# Redesigning a nanobody against a lasso peptide chaperone

The target was a PqqD family chaperone of lasso peptide biosynthesis from Actinomycetes, possibly a single domain of the protein.

Target sequence: MIVRLRSTVTIADTEDGVVLLDRRTGRYFQLNVTGSQILRTLLDGSTIDAAVTALTASHGIGQDRARADVGKLIDRLSRARLVAVS

Starting nanobody, numbered sequentially along the chain: QVQLVETGGGLVQAGGSLRLSCAASGNISSLYAAGWFRQAPGKQRELVAAIINESIIAYADSVKGRFTISRDNTKGSVYLQMNSLKPEDTAVYYCAAALLRREPSTLNYWGRGTQVTVSS

The two are predicted to dock like this:
């Protein structure tokens, strides 16, 4: 699976994470530190498994919880048309 | 309930400047996000500039260095300073805003637009 920002989407740092903004539609999504870590790992070309592993290492949560959180984030961003999944 | 009103549009020669203002109805000092969009005849609407949570500012590549978005939290107003205008900047300019943070969020409130015409 490959996760990419849609071509009209800008990512920008905030104090508490990042924001994605679609320049075409005005849709935006703010991510906290955890969500920004997940997203940047996936955008770097890492697999879902690698993102889950990084999240468990960073936050001390179980793999099932981390996998659910990664999946939910991808689903929310895809439904908002901020990322494309192939 | 919330209405956005744009002002400051008009006719200007290339190289000139305009300042657009966007005022929200009521006392809205807590805009979460705001942006300026434009639509030229026969083209799709595009983002010009946005400001989110007072600290995140994005510009379209075509306007970087020439346009500046800002906001006045005491008035609940949003501004677009447009310098070094080009004929390609001719469009109807719309203000859009989100009043509360939501996930996912969208700029749900839109103004009626103000015409900007840049003559060569």
């Amino acid at each position: 699976m490959i996760v990419r920002l849609r071509s009209t989407v800008t990512i920008a740092d905030t104090e508490d994470g990042v924001v994605l903004l679609d320049r075409r539609t005005g849709r935006y999504f703010q991510l906290n530190v955890t969500g920004s870590q997940i997203l940047r790992t996936l955008l770097d070309g890492s697999t879902i498994d690698a993102a889950v592993t990084a999240l468990t290492a960073s936050h001390g949560i179980g793999q099932d919880r981390a996998r659910a959180d990664v999946g939910k984030l991808i689903d929310r961003l895809s439904r908002a048309r901020l990322v494309a999944v192939s | 309930q919330v209405q956005l009103v744009e002002t400051g549009g008009g006719l200007v020669q290339a190289g000139g400047s305009l300042r657009l203002s966007c005022a929200a109805s009521g006392n809205i000092s807590s805009l979460y996000a705001a942006g300026w969009f434009r639509q030229a005849p026969g083209k799709q609407r595009e983002l010009v500039a946005a400001i989110i949570n007072e600290s995140i500012i994005a510009y379209a590549d075509s306007v970087k260095g020439r346009f500046t978005i800002s906001r006045d939290n005491t008035k609940g107003s949003v501004y677009l300073q447009m310098n070094s205008l080009k004929p390609e900047d001719t469009a109807v300019y719309y203000c859009a805003a989100a009043l509360l943070r939501r996930e996912p969020s969208t700029l749900n409130y839109w103004g009626r637009g103000t015409q900007v015409t840049v003559s060569s």

Every structure and every verdict on binding here came from a computed prediction of the interface, not from measurement.

## 1. I56Q and L107H

The first variant combined I56Q in CDR2 with L107H in CDR3 and was predicted to be a weaker binder than the starting design. Both substitutions replaced a hydrophobic side chain with a more polar one. Neither nanobody could be placed reliably on the target, so no contacts explained the difference, and the starting design remained the parent sequence.

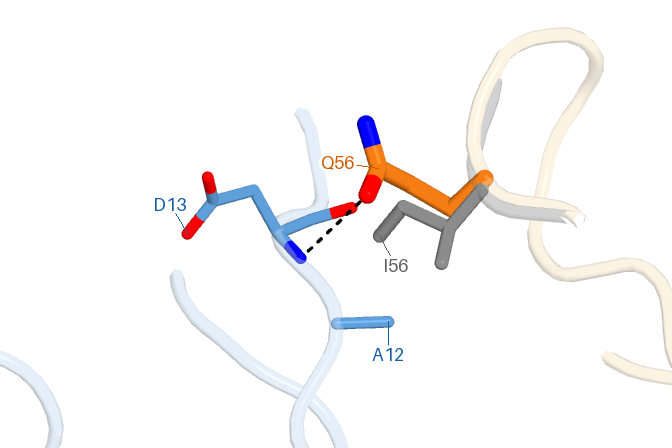
I56Q near target A12 and D13, with the old binder laid onto the new pose; the old side chain is gray, the new one orange and the target's residues blue. Here and below, any dashes link polar atoms that lie close in one sampled model; the text follows the consensus of the predictions, so the two can differ.

## 2. T106N

T106N, in CDR3, was predicted to be neutral. It exchanged one small polar side chain for another, and the binding mode was as uncertain afterward as before. The substitution was not kept.

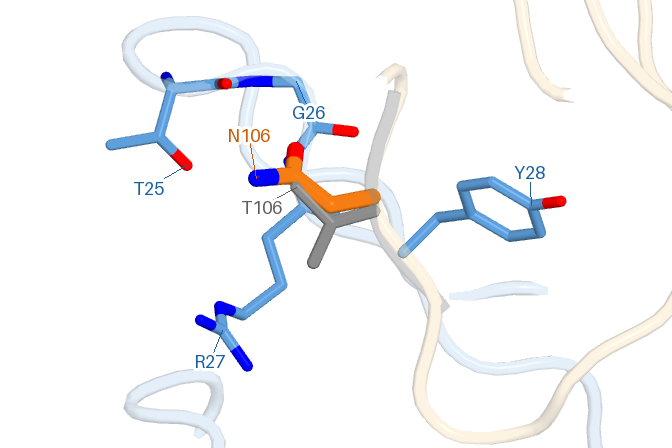
T106N with target residues T25, G26, R27 and Y28.

## 3. R101N

Changing another CDR3 residue with R101N was predicted to be beneficial. The nanobody now settled into a credible pose, although N101 itself had no consistent contact with the target. The target surface facing CDR3 was rich in arginine, so removing a long, positively charged side chain may have eased repulsion. This variant became the parent sequence.

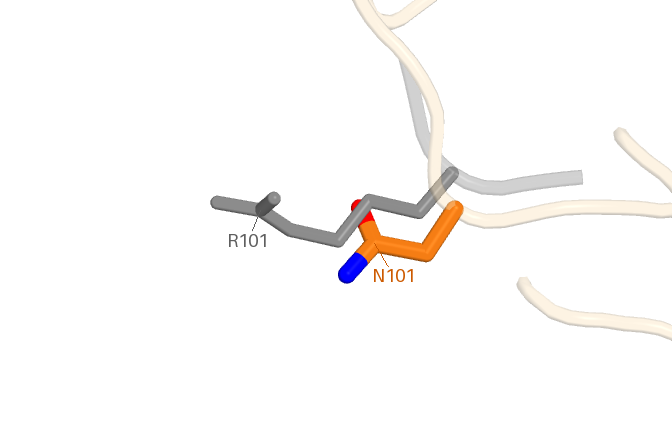
R101N, with the old binder laid onto the new pose and no target residue close enough to be drawn.

## 4. S105L and T106Y

Together, the CDR3 substitutions S105L and T106Y were predicted to be strongly deleterious. In the parent, S105 lay against target Y28 and shared a backbone hydrogen bond with it, while T106 touched target G26 and hydrogen-bonded to R27. This stretch of the loop thus ran close along a target strand.

With two larger side chains there, the pose became unreliable. Crowding was a plausible cause, but it could not be pinned on either substitution, and both were dropped.

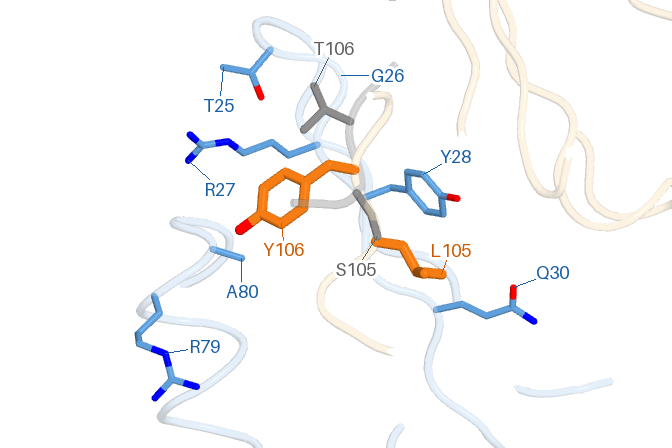
T106Y and S105L, with target residues including T25, G26, R27 and Y28.

## 5. S105G

The S105G variant was expected to be a stronger binder. Glycine gave up the serine's packing against target Y28 but preserved the backbone hydrogen bond, which needs no side chain. Next to it, binder E103 gained contact with target F29, and binder P104 with target A80.

Glycine is tiny and allows backbone angles that other residues resist, which may have let the loop settle closer to the target. S105G joined R101N in the parent sequence.

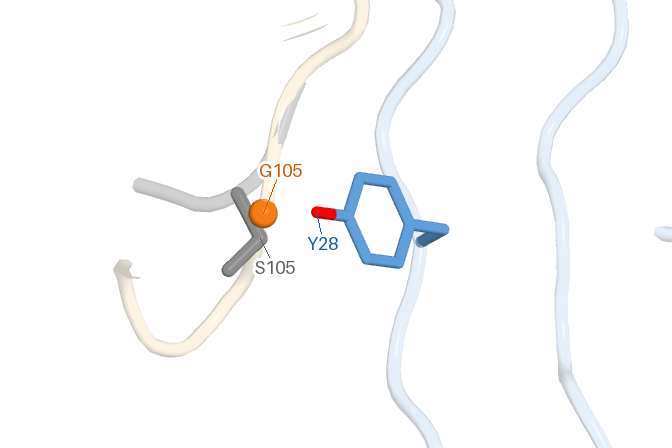
S105G beside target Y28.

## 6. L107D

L107D, in CDR3, was predicted to be highly deleterious. The parent's leucine rested against target G26 and Y28 and made a backbone hydrogen bond with G26. In the variant, the nanobody took a different pose, and the aspartate formed a salt bridge with target R27 instead.

A new charge pair apparently could not make up for the lost nonpolar packing and backbone bond. The leucine stayed.

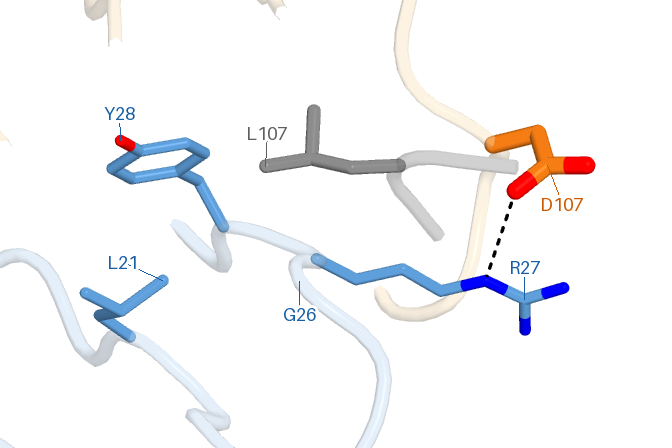
L107D with target residues L21, G26, R27 and Y28.

## 7. A98L

A much weaker binder was expected from A98L, near the start of CDR3. The alanine only grazed target Y28, which might have suggested a gap to fill, but with leucine the model no longer found a dependable pose. There was probably room beside the aromatic ring for a methyl group and little more, so A98 was retained.

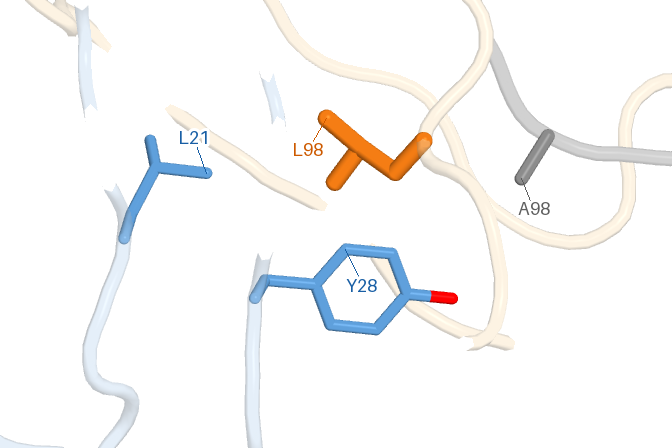
A98L near target L21 and Y28, with the variant laid onto the earlier design's pose.

## 8. P104G

The CDR3 substitution P104G was predicted to be severely deleterious. Proline had nestled against target R27 and A80, whereas the glycine variant had no well-defined binding mode.

The change removed the side chain that made those contacts and put two glycines in a row, which may have left the loop too flexible. What had suited position 105 did not transfer to its neighbor, and the parent was unchanged.

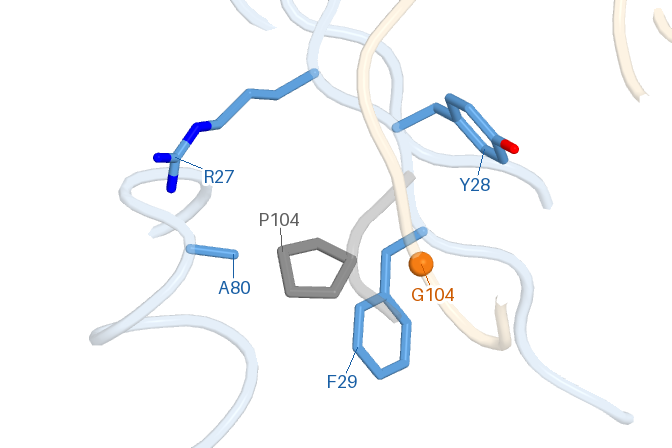
P104G with target residues R27, Y28, F29 and A80.

## 9. I56K and P104Y

Pairing I56K in CDR2 with P104Y in CDR3 gave a variant expected to bind far more weakly. Binder I56 had touched target T14 and Q30, and the lysine kept only Q30. The tyrosine traded the proline's contacts with target R27 and A80 for one with F29.

Elsewhere, binder L47 reached target T10, binder I52 reached Q30, and the backbone of binder R102 hydrogen-bonded to Q30. Given these gains, the contacts did not readily explain the large setback, nor could either substitution be singled out. Neither was kept.

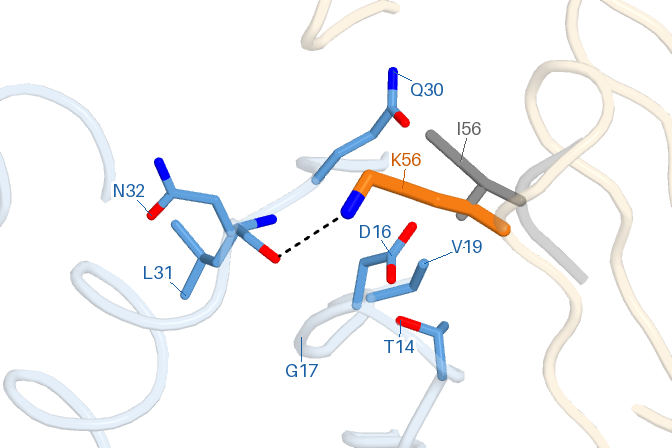
I56K with nearby target residues, including T14, V19 and Q30.

## 10. I52F

I52F, in CDR2, made essentially no difference to predicted binding. Like the isoleucine, the phenylalanine lay against target V19 and Y28, and it also extended to Q30. Binder Y32 gained a hydrogen bond to target Q30, but binder I56 lost touch with Q30 and binder L107 lost its packing against target G26.

The gains and losses seemed to cancel. The site tolerated a larger hydrophobic group without rewarding it, and the parent kept I52.

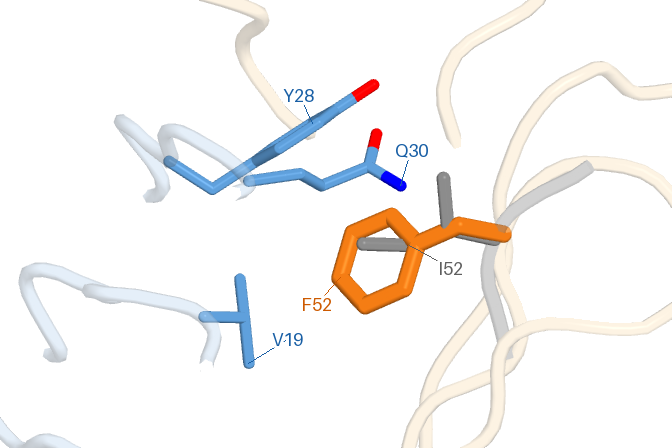
I52F with target residues V19, Y28 and Q30.

## 11. L107K

With L107K, the nanobody was expected to be a far weaker binder. The leucine had provided a backbone hydrogen bond to target G26 and packing against G26 and Y28, while the lysine variant could not be docked with any certainty.

Both a negative and a positive charge had now fared badly here, suggesting that the loss of leucine's nonpolar fit mattered more than the sign of the charge. The variant was discarded.

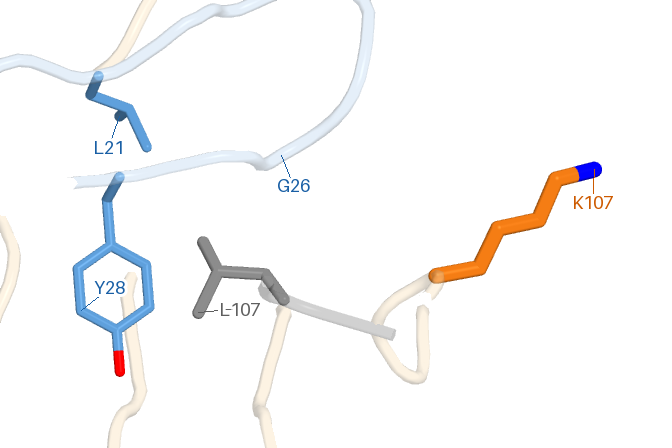
L107K near target L21, G26 and Y28, with the variant laid onto the earlier design's pose.

## 12. P104E

P104E was predicted to be beneficial. Where proline had only leaned on target R27 and A80, glutamate formed salt bridges with R27 and R76 and lay against F29. Its methylene groups could meet the aromatic ring while its carboxylate reached the arginines, a pairing unavailable to glycine or tyrosine and a likely source of the gain.

The pose also shifted. Binder Y32 now touched and hydrogen-bonded to target Q30, and framework residue L47 met target R23. In exchange, binder F37 left target L21, binder I56 left target T14, and binder Q44 lost its hydrogen bond to target R23. P104E was carried into the parent sequence.

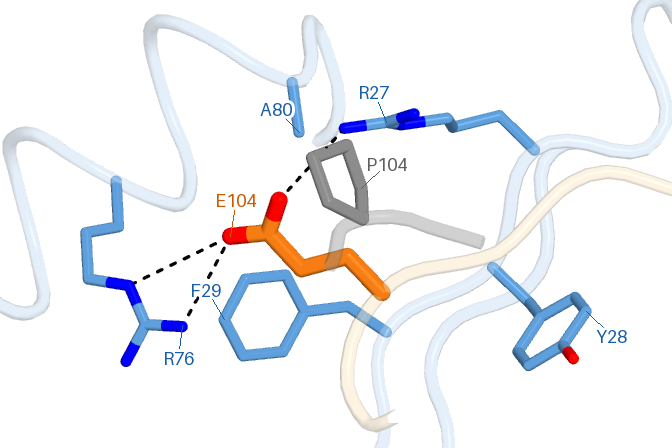
P104E with target residues R27, Y28, F29, R76 and A80.

## 13. E54K and T106Q

The variant carrying E54K in CDR2 and T106Q in CDR3 was expected to be a stronger binder. Position 54 had no lasting contact with the target as either glutamate or lysine. At 106, glutamine kept the threonine's packing against target R27 and added a hydrogen bond to the backbone of T25, probably thanks to its longer reach.

That bond was the visible gain, but the charge reversal at 54 could have acted at a distance, and the two were never tested separately. Both entered the parent sequence.

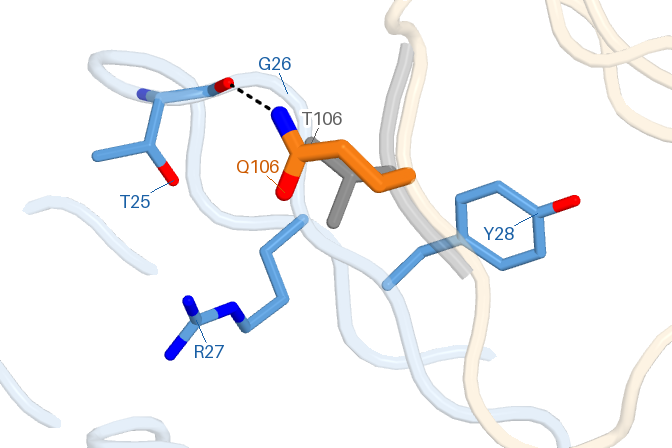
T106Q with target residues T25, G26, R27 and Y28.

## 14. I57L

The conservative CDR2 substitution I57L was predicted to be strongly deleterious. Both residues sat on the hydrophobic patch formed by target A12, V19 and L21, and binder Q106 even gained a contact with target G26, so the contacts offered no explanation.

Isoleucine branches closer to the backbone and favors extended conformations, which may have suited this spot better. I57 was retained.

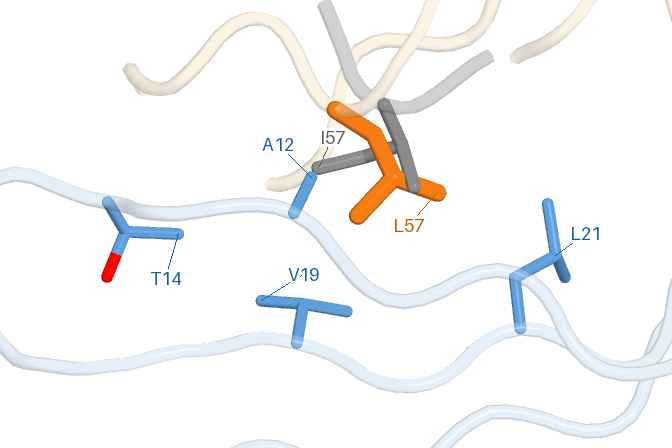
I57L with target residues A12, T14, V19 and L21.

## 15. L107V

Shortening the side chain with L107V was also predicted to be highly deleterious. In this parent, the leucine still touched target G26 and shared a backbone hydrogen bond with it, but valine left the pose unresolved.

Valine is nonpolar too, so hydrophobicity alone was evidently insufficient. Taken with aspartate and lysine, it pointed to a need for leucine's length and shape, and L107 stayed.

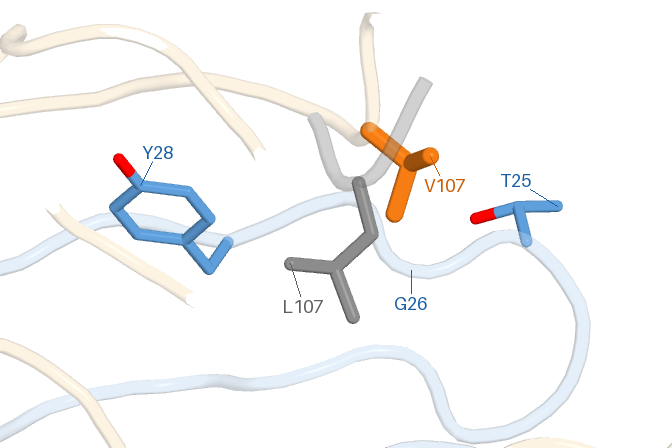
L107V with target residues T25, G26 and Y28.

## 16. S55R

S55R, in CDR2, was expected to give a weaker binder. Arginine preserved the serine's contact with target T14 and added a hydrogen bond to the backbone of target D13, so the decline was not apparent from the contacts. Ordering such a long, flexible side chain may have cost more than the bond returned. The substitution was not adopted.

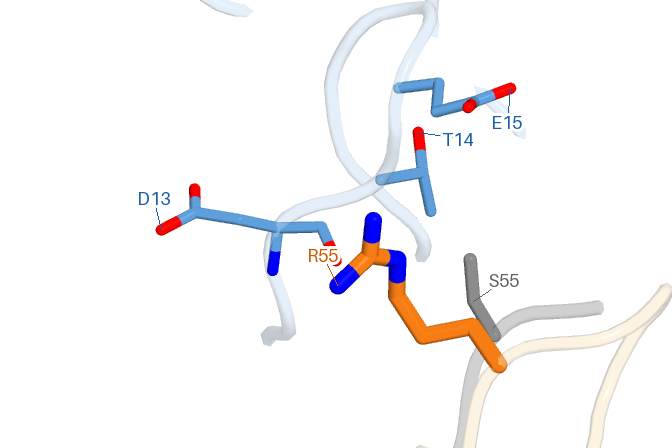
S55R with target residues D13, T14 and E15.

## The final design

The best design overall was variant 13, carrying E54K, R101N, P104E, S105G and T106Q. It was predicted to be a far stronger binder than the starting nanobody, although confidence in its modelled interface was only moderate.

Final sequence: QVQLVETGGGLVQAGGSLRLSCAASGNISSLYAAGWFRQAPGKQRELVAAIINKSIIAYADSVKGRFTISRDNTKGSVYLQMNSLKPEDTAVYYCAAALLNREEGQLNYWGRGTQVTVSS

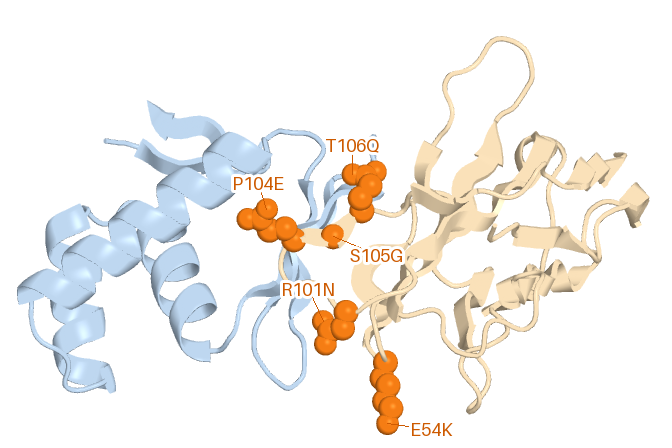
The final complex, with the target pale blue, the binder pale orange and side chains that differ from the start shown as orange spheres.

## What this target wants from a binder

The predictions favored a CDR3 running along the target strand from G26 to Q30, held by backbone hydrogen bonds from binder E103 to Q30, G105 to Y28 and L107 to G26. Glycine was preferred at 105 and leucine at 107. Acidic side chains suited 103 and 104, where both lay against target F29 and paired with R76 in the final model. Neutral polar residues added hydrogen bonds, from binder Y32 and N101 to target Q30 and from Q106 to the backbone of target T25.

Nonpolar packing made up most of the rest. Binder A33, I52 and A98 gathered around target Y28, framework L47 met target R23, and I57 covered target A12, V19 and L21, where isoleucine was much preferred to leucine.

The predictions argued against extra bulk at binder position 98 or at 105 and 106 together, glycine at 104, arginine at 55 or 101, and a charged or shorter side chain at 107. They rewarded a close fit along the strand more consistently than they rewarded additional contacts.